# Fitting a minibinder to acyl carrier protein

Acyl carrier protein presents a mixed chemical problem: at this site, exposed hydrophobic side chains lie among aspartates and glutamates. A binder has to cover the greasy patch without stripping water from the surrounding charges and leaving them unpaired.

The target sequence is: MASGPITSWEVPGRVTQLCRQYSDAPPLTLEGIKDRVLYVLKLYDKIDPEKLSVNSHFMKDLGLDSLDQVEIIMAMEDEFGFEIPDIDAEKLMCPQEIVDYIADKKDVYE

The starting design is a helical minibinder of 85 residues: SLSAADKAELLRMLDDNDAFINREYLRKHGRRARARKRWLRMTRTRLQMLSYEEVIARDFPGLASSSSIRRELRERAEAFIRRNQ

This is the structural model for those sequences.
Amino acid sequence: MASGPITSWEVPGRVTQLCRQYSDAPPLTLEGIKDRVLYVLKLYDKIDPEKLSVNSHFMKDLGLDSLDQVEIIMAMEDEFGFEIPDIDAEKLMCPQEIVDYIADKKDVYE
Amino acid sequence: SLSAADKAELLRMLDDNDAFINREYLRKHGRRARARKRWLRMTRTRLQMLSYEEVIARDFPGLASSSSIRRELRERAEAFIRRNQ
């Protein structure tokens, strides 16, 4: 089902970050963040999409190593357009934690 | 636990891996080379906050000797470069 009301992902960064009709986006929502995080992860070649859920632990559940986790964090920085400091990045071990972090940094409450 | 000699050796191995990547990969300018270098930086920081044994368990599971870790670092960097050419 489509994410909540108006979000910037109607022209999502994962499809093409340089969308031809790029313009001011509607407010970001928690559901929109979650959808974008999961989409980016589904594109990661080492993740089996059948095993991916919002609480799937990258190392324990998805079989990834610490380098893969860094690659995922950098993909998230690219998708959302901001940098995550190393001290914060090393604590993000599942999609839900990434969603919560981005929501906090972007002041998204709903 | 971790002796100063053990920490110094792991730091040297991380530096060797970084230098190898600089010679072999960054001339080609890859996003994944940047991720590998970031990971090396984060691993150095973990060594300052965790024991050698904890770092090995987290970042090099199943590898107990310094020669095994050096070989593993080089093999992963080479595979990474091949995959991203």

None of these binders has been made or assayed, so all structures and binding outcomes are computed. Each variant is built on the best design so far, called the parent sequence, and compared with it. Substitutions are always in the binder.

## The face of the binder's second helix

Binder Arg38 lies against target Val70 and Met74, forms salt bridges with Glu77 and Asp86, and hydrogen-bonds to the Ile84 backbone. Binder Phe80 rests on target Glu71. Is Arg38→Ser with Phe80→Pro a good idea or a bad one?

A bad one: predicted binding drops, and the parent stays. The variant cannot be placed reliably on the target. Serine probably lacks the reach, and proline may disrupt the fourth helix.

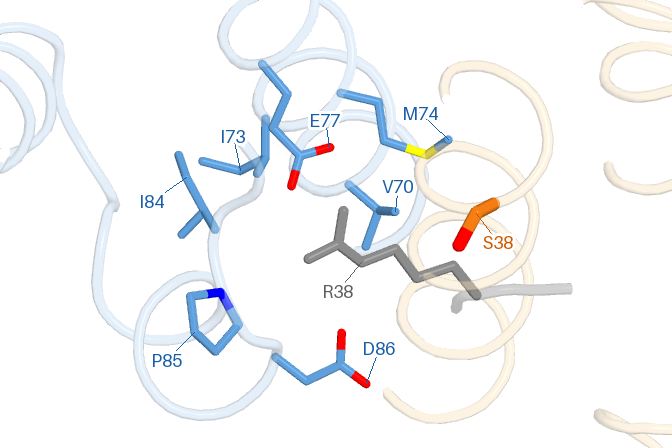
Arg38→Ser, overlaid on the parent's pose, with the old side chain gray, the new one orange, and target residues including Val70, Met74, Glu77 and Asp86 blue. The close-ups each come from a single predicted structure, whose polar contacts are dashed; the discussion ignores those that don't recur across predictions.

Binder Trp39 covers target Ser66, Leu67 and Val70 and hydrogen-bonds to Ser66. Gain, loss or no change from Trp39→Phe?

Essentially no change is predicted, so tryptophan stays. Phenylalanine keeps touching Ser66 and Leu67 but gives up Val70 and the hydrogen bond. A new backbone hydrogen bond between binder Arg58 and target Ser66 may compensate, as may binder Arg83 moving clear of the like charge on target Lys46.

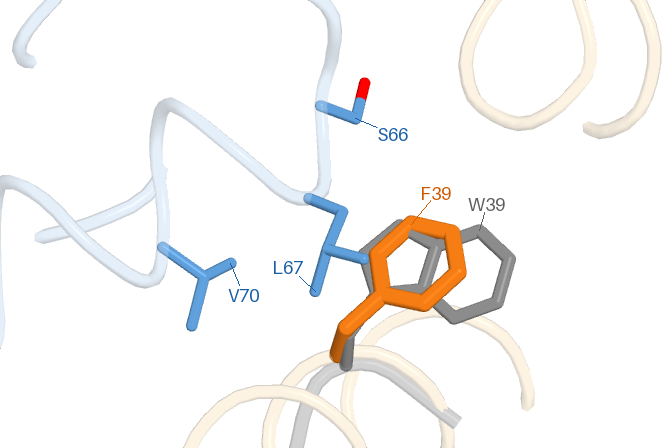
Trp39→Phe beside target Ser66, Leu67 and Val70, with the parent overlaid on the new pose.

Near that tryptophan, binder Arg41 forms a salt bridge with target Asp86. How should Trp39→Met with Arg41→His rank against the parent sequence?

Below it in predicted binding, with no dependable model of the complex. Methionine lacks a flat ring and histidine is mostly uncharged, so poorer packing, a lost salt bridge or both could be responsible.

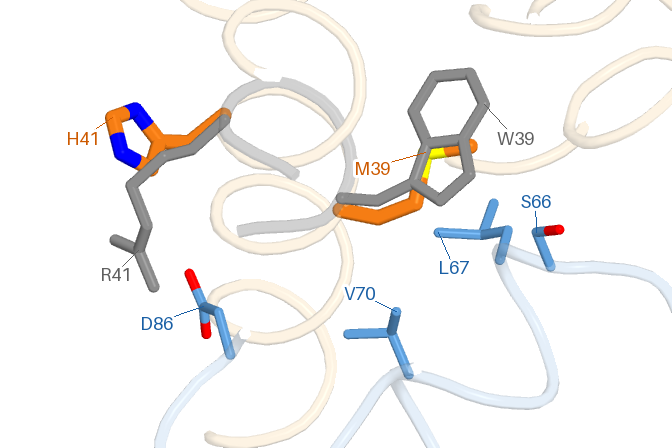
Trp39→Met and Arg41→His with target Ser66, Leu67, Val70 and Asp86.

Binder Arg32 only grazes target Asp45 and Glu71, while Met42 nestles against target Val70, Asp86 and Glu90. Does Arg32→Lys with Met42→Phe improve or worsen binding?

It worsens predicted binding and leaves the binder's position uncertain. Lysine preserves the charge, so a rigid ring fitting poorly at position 42 is a plausible cause, though the effects are not separated.

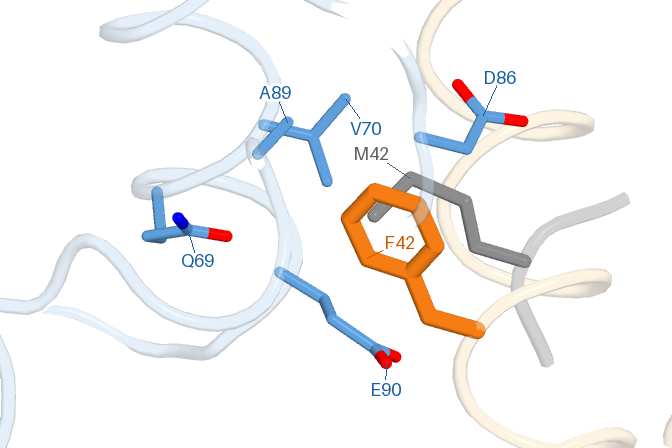
Met42→Phe among target Gln69, Val70, Asp86, Ala89 and Glu90.

Binder Ala35 points its methyl group at target Glu71 and Met74. How does Ala35→Val change affinity?

It raises predicted affinity, and Val35 enters the parent sequence. Valine meets the same residues and probably fills the space between them better. Elsewhere, binder Met42 now reaches target Ala89, and Phe80 reaches target Leu67.

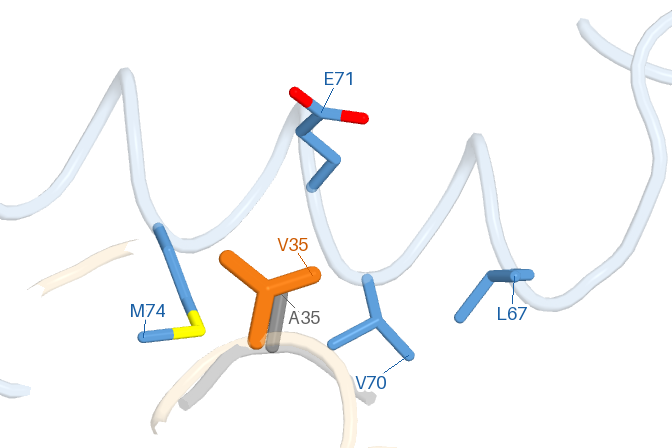
Ala35→Val facing target Leu67, Val70, Glu71 and Met74.

## The target's hydrophobic patch and acidic rim

Binder Arg38 still stretches across the patch to target Glu77 and Asp86, while Met49 just brushes target Glu90. Is Arg38→His with Met49→Phe a good idea?

No, predicted binding falls steeply, and no trustworthy pose emerges. Histidine probably supplies neither the length nor the charge of arginine, although Phe49 may share the blame.

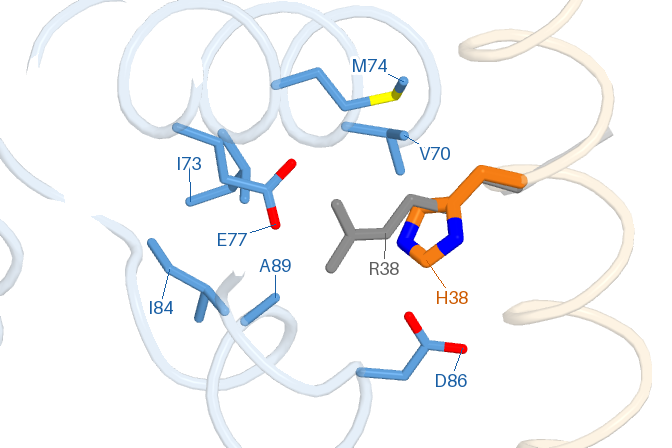
Arg38→His, overlaid on the parent's pose, near target Val70, Met74, Glu77 and Asp86.

In this parent, binder Arg36 makes only glancing contact with target Leu67, and Arg46 pairs with target Glu90. Do Arg36→Asn and Arg46→Glu bring a gain, a loss or no change?

A large predicted loss. The binding geometry is unresolved, but glutamate would face a like charge at Glu90, and asparagine has little to offer a leucine.

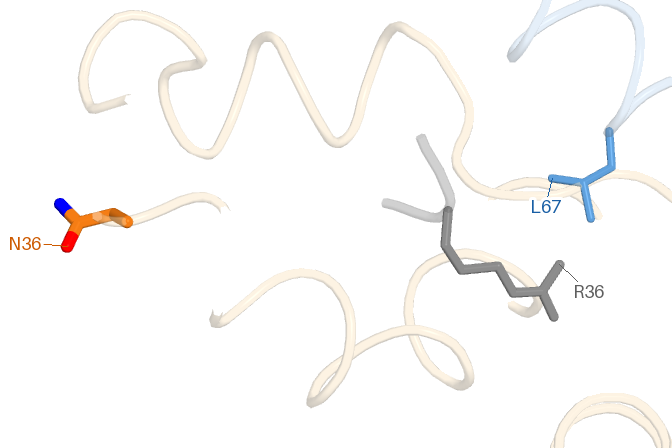
Arg36→Asn, overlaid on the parent's pose, beside target Leu67.

Binder Arg34 leans on target Met74, and Arg36 skims target Leu67. Where should Arg34→Asp with Arg36→Lys rank?

Below the parent in computed binding. Asp34 hardly reaches Met74, and Lys36 engages Leu67 no better than arginine. Reduced packing and a new negative charge near an acidic target are both plausible costs.

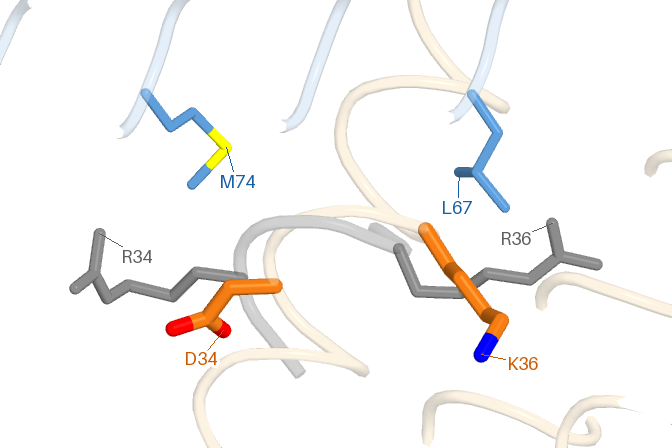
Arg34→Asp and Arg36→Lys with target Leu67 and Met74.

Binder Arg38 combines hydrophobic contact, salt bridges and a hydrogen bond to the target's backbone. Does Arg38→Ser alone improve or worsen binding?

It greatly worsens predicted binding, leaving no convincing pose. Here the loss belongs to one substitution. Serine is presumably too short to cover target Val70 and Met74, and it has no charge to offer Glu77 or Asp86.

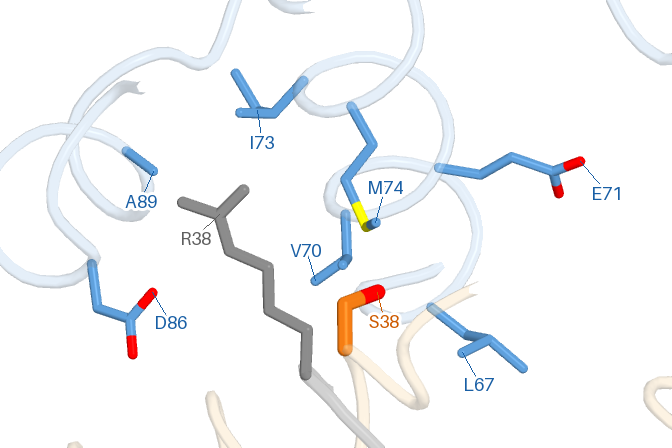
Arg38→Ser, overlaid on the parent's pose, near target Val70, Met74 and Asp86.

Binder Trp39 still spreads over target Ser66, Leu67 and Val70. What does Trp39→Asn do to affinity?

It lowers predicted affinity sharply, and the complex cannot be modelled with confidence. Asparagine can donate a hydrogen bond and phenylalanine cannot, yet only phenylalanine is tolerated. This suggests that a broad nonpolar surface matters more here than the bond to Ser66.

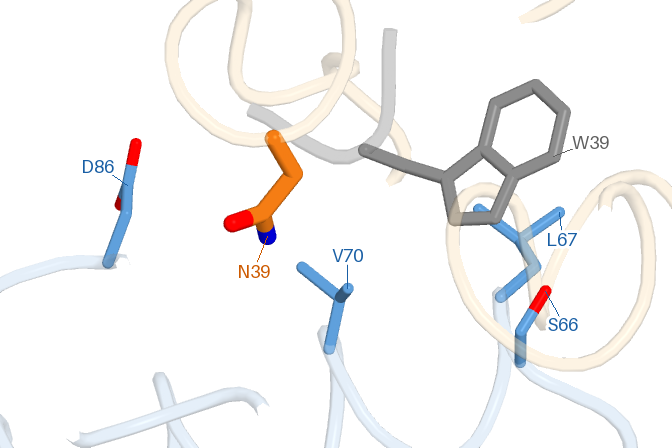
Trp39→Asn, overlaid on the parent's pose, near target Ser66, Leu67 and Val70.

Binder Arg36 and Met49 sit at the very edge of contact with target Leu67 and Glu90, respectively. Does Arg36→Phe with Met49→Lys improve binding?

Yes, predicted binding improves greatly, and both join the parent sequence. Phe36 settles against Leu67, and Lys49 forms a salt bridge with Glu90. Each now matches its neighbor's chemistry, which likely explains the gain, though their individual shares are unknown.

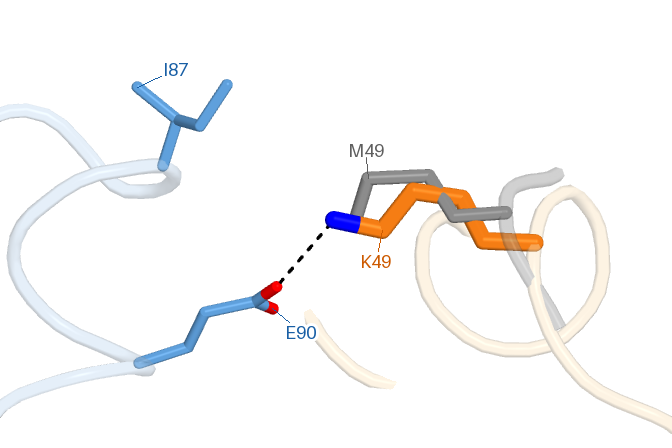
Met49→Lys beside target Ile87 and Glu90.

## Between target Ser66 and Asp86

Binder Gly30, early in the second helix, has no lasting contact with the target, while Trp39 retains its packing and its bond to target Ser66. Is Gly30→Pro with Trp39→Phe a good idea or a bad one?

A good one: predicted affinity rises, and both are carried forward. Phe39 touches target Ser66 and Leu67, and Pro30 stays out of contact. Binder Arg76 regains a salt bridge with target Asp65, while Met42 loses target Val70. These contacts do not clearly explain the gain. Proline may stiffen the start of the helix, but Trp39→Phe appears alone only on a different parent, so credit cannot be assigned.

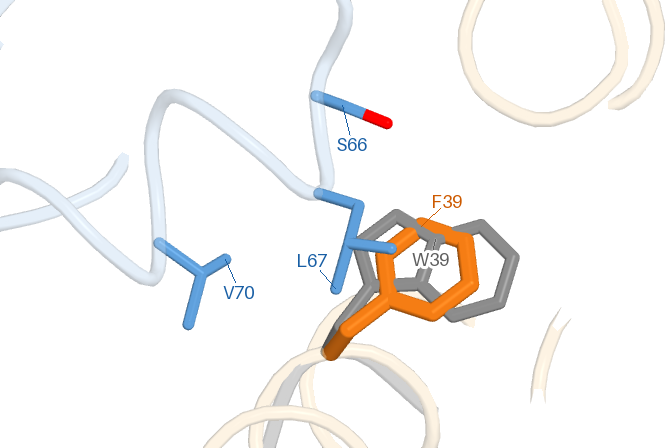
Trp39→Phe against target Ser66, Leu67 and Val70.

Binder Arg38 bridges target Glu77 and Asp86, and Arg83 pairs with target Asp45 while lying near target Lys46. Gain, loss or no change from Arg38→His with Arg83→His?

A large loss is predicted. His38 still covers target Val70 and Met74 and hydrogen-bonds to Asp86, but the salt bridges and the bond to Ile84 disappear. His83 disengages, and binder Arg31 loses its hydrogen bond to the Met74 backbone, although Phe39 picks up Val70. With packing largely intact, the missing polar interactions are the likelier cause.

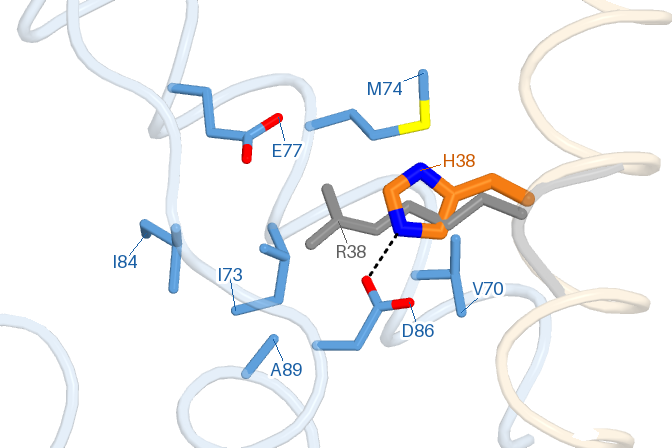
Arg38→His among target Val70, Met74, Glu77, Ile84 and Asp86.

## The edge around target Glu90

Binder Met42 now lies along target Asp86, Ala89 and Glu90, while Val55, in the third helix, makes no consistent target contact. How should Met42→Trp with Val55→Ala rank?

Below the parent in predicted binding. Trp42 adds contact with target Gln69 and Val70 and a hydrogen bond to Asp86, and binder Arg58 gains a backbone hydrogen bond with target Ser66. However, Lys49 loses its salt bridge to Glu90. That loss, or poorer packing within the binder around Ala55, may outweigh the additions.

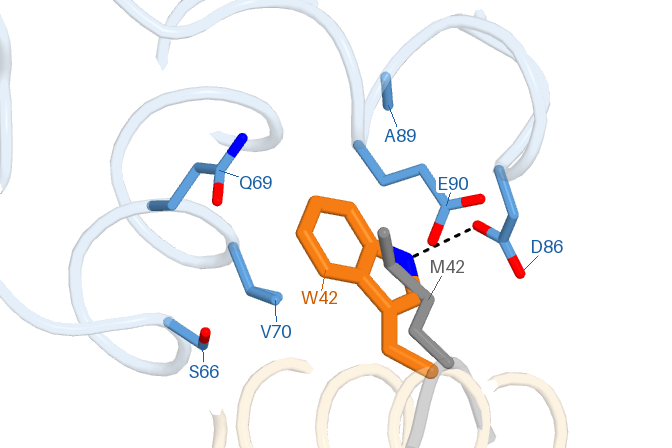
Met42→Trp near target Gln69, Val70, Asp86, Ala89 and Glu90.

Binder Arg46 shares target Glu90 with Lys49 as a salt-bridge partner. Does Arg46→Asp improve or worsen binding?

It worsens predicted binding severely. Asp46 finds no stable partner, and the binder shifts, separating its Arg31 from target Met74 and its Arg76 from target Asp65. Replacing attraction with repulsion at Glu90 probably unsettles even distant parts of the interface.

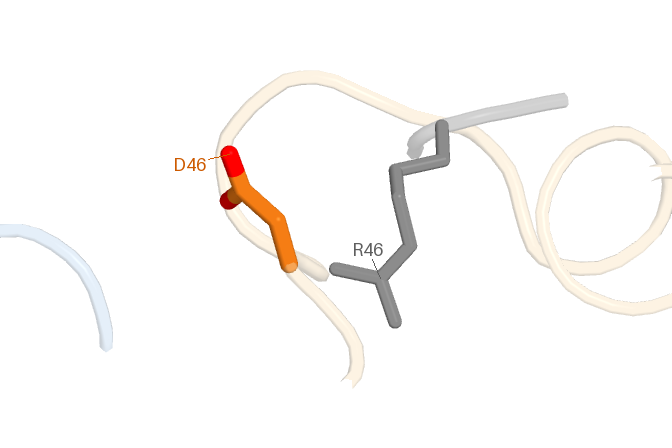
Arg46→Asp, with the parent overlaid on the new pose and no target residue close enough to draw.

## Between target Glu71 and Met74

Binder Val35 sits against target Glu71 and Met74. Does Val35→Ile improve binding?

No, it is predicted to be roughly neutral, and valine stays. Isoleucine touches the same residues, suggesting that its extra carbon fits but adds little.

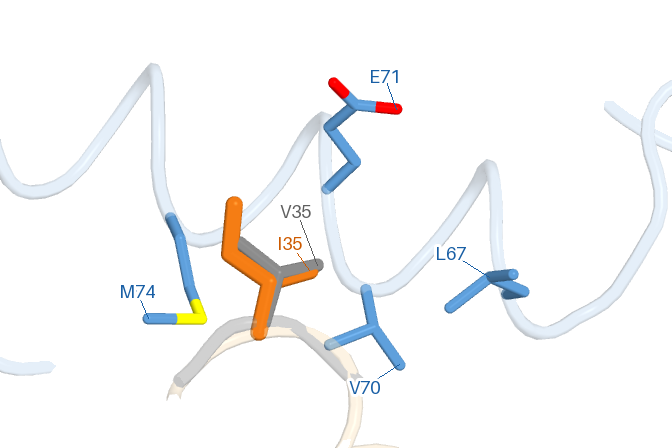
Val35→Ile facing target Leu67, Val70, Glu71 and Met74.

## The whole interface

The best design carries Gly30→Pro, Ala35→Val, Arg36→Phe, Trp39→Phe and Met49→Lys. Its predicted binding is far better than the starting design's, and its interface is modelled with confidence.

Its sequence is: SLSAADKAELLRMLDDNDAFINREYLRKHPRRARVFKRFLRMTRTRLQKLSYEEVIARDFPGLASSSSIRRELRERAEAFIRRNQ

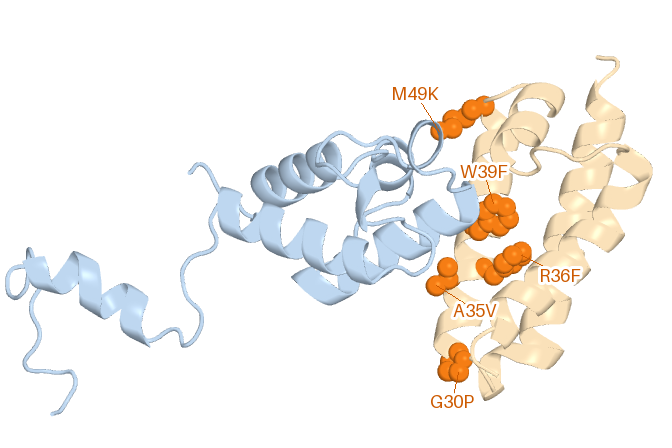
The final complex, with the target pale blue, the binder pale orange and the side chains that differ from the start as orange spheres.

The predictions favor a helix that lays nonpolar side chains over the target's hydrophobic patch and extends positive charges to its rim. On the patch, that means valine or isoleucine at binder position 35, an aromatic ring at 39, and probably phenylalanine at 36 against target Leu67. Flexible methionine looks preferable to a ring at 42, though that evidence comes from paired substitutions.

At the rim, the strongest support is for arginine at binder position 38, spanning target Glu77 and Asp86, and a positive charge at 46, joined by Lys49 at target Glu90. Binder Arg31, Arg32, Arg41, Arg76 and Arg83 pair with other acidic residues. The predictions disfavor short or uncharged side chains at 38, a small polar one at 39, and negative charge at 46, facing the target's acidic edge.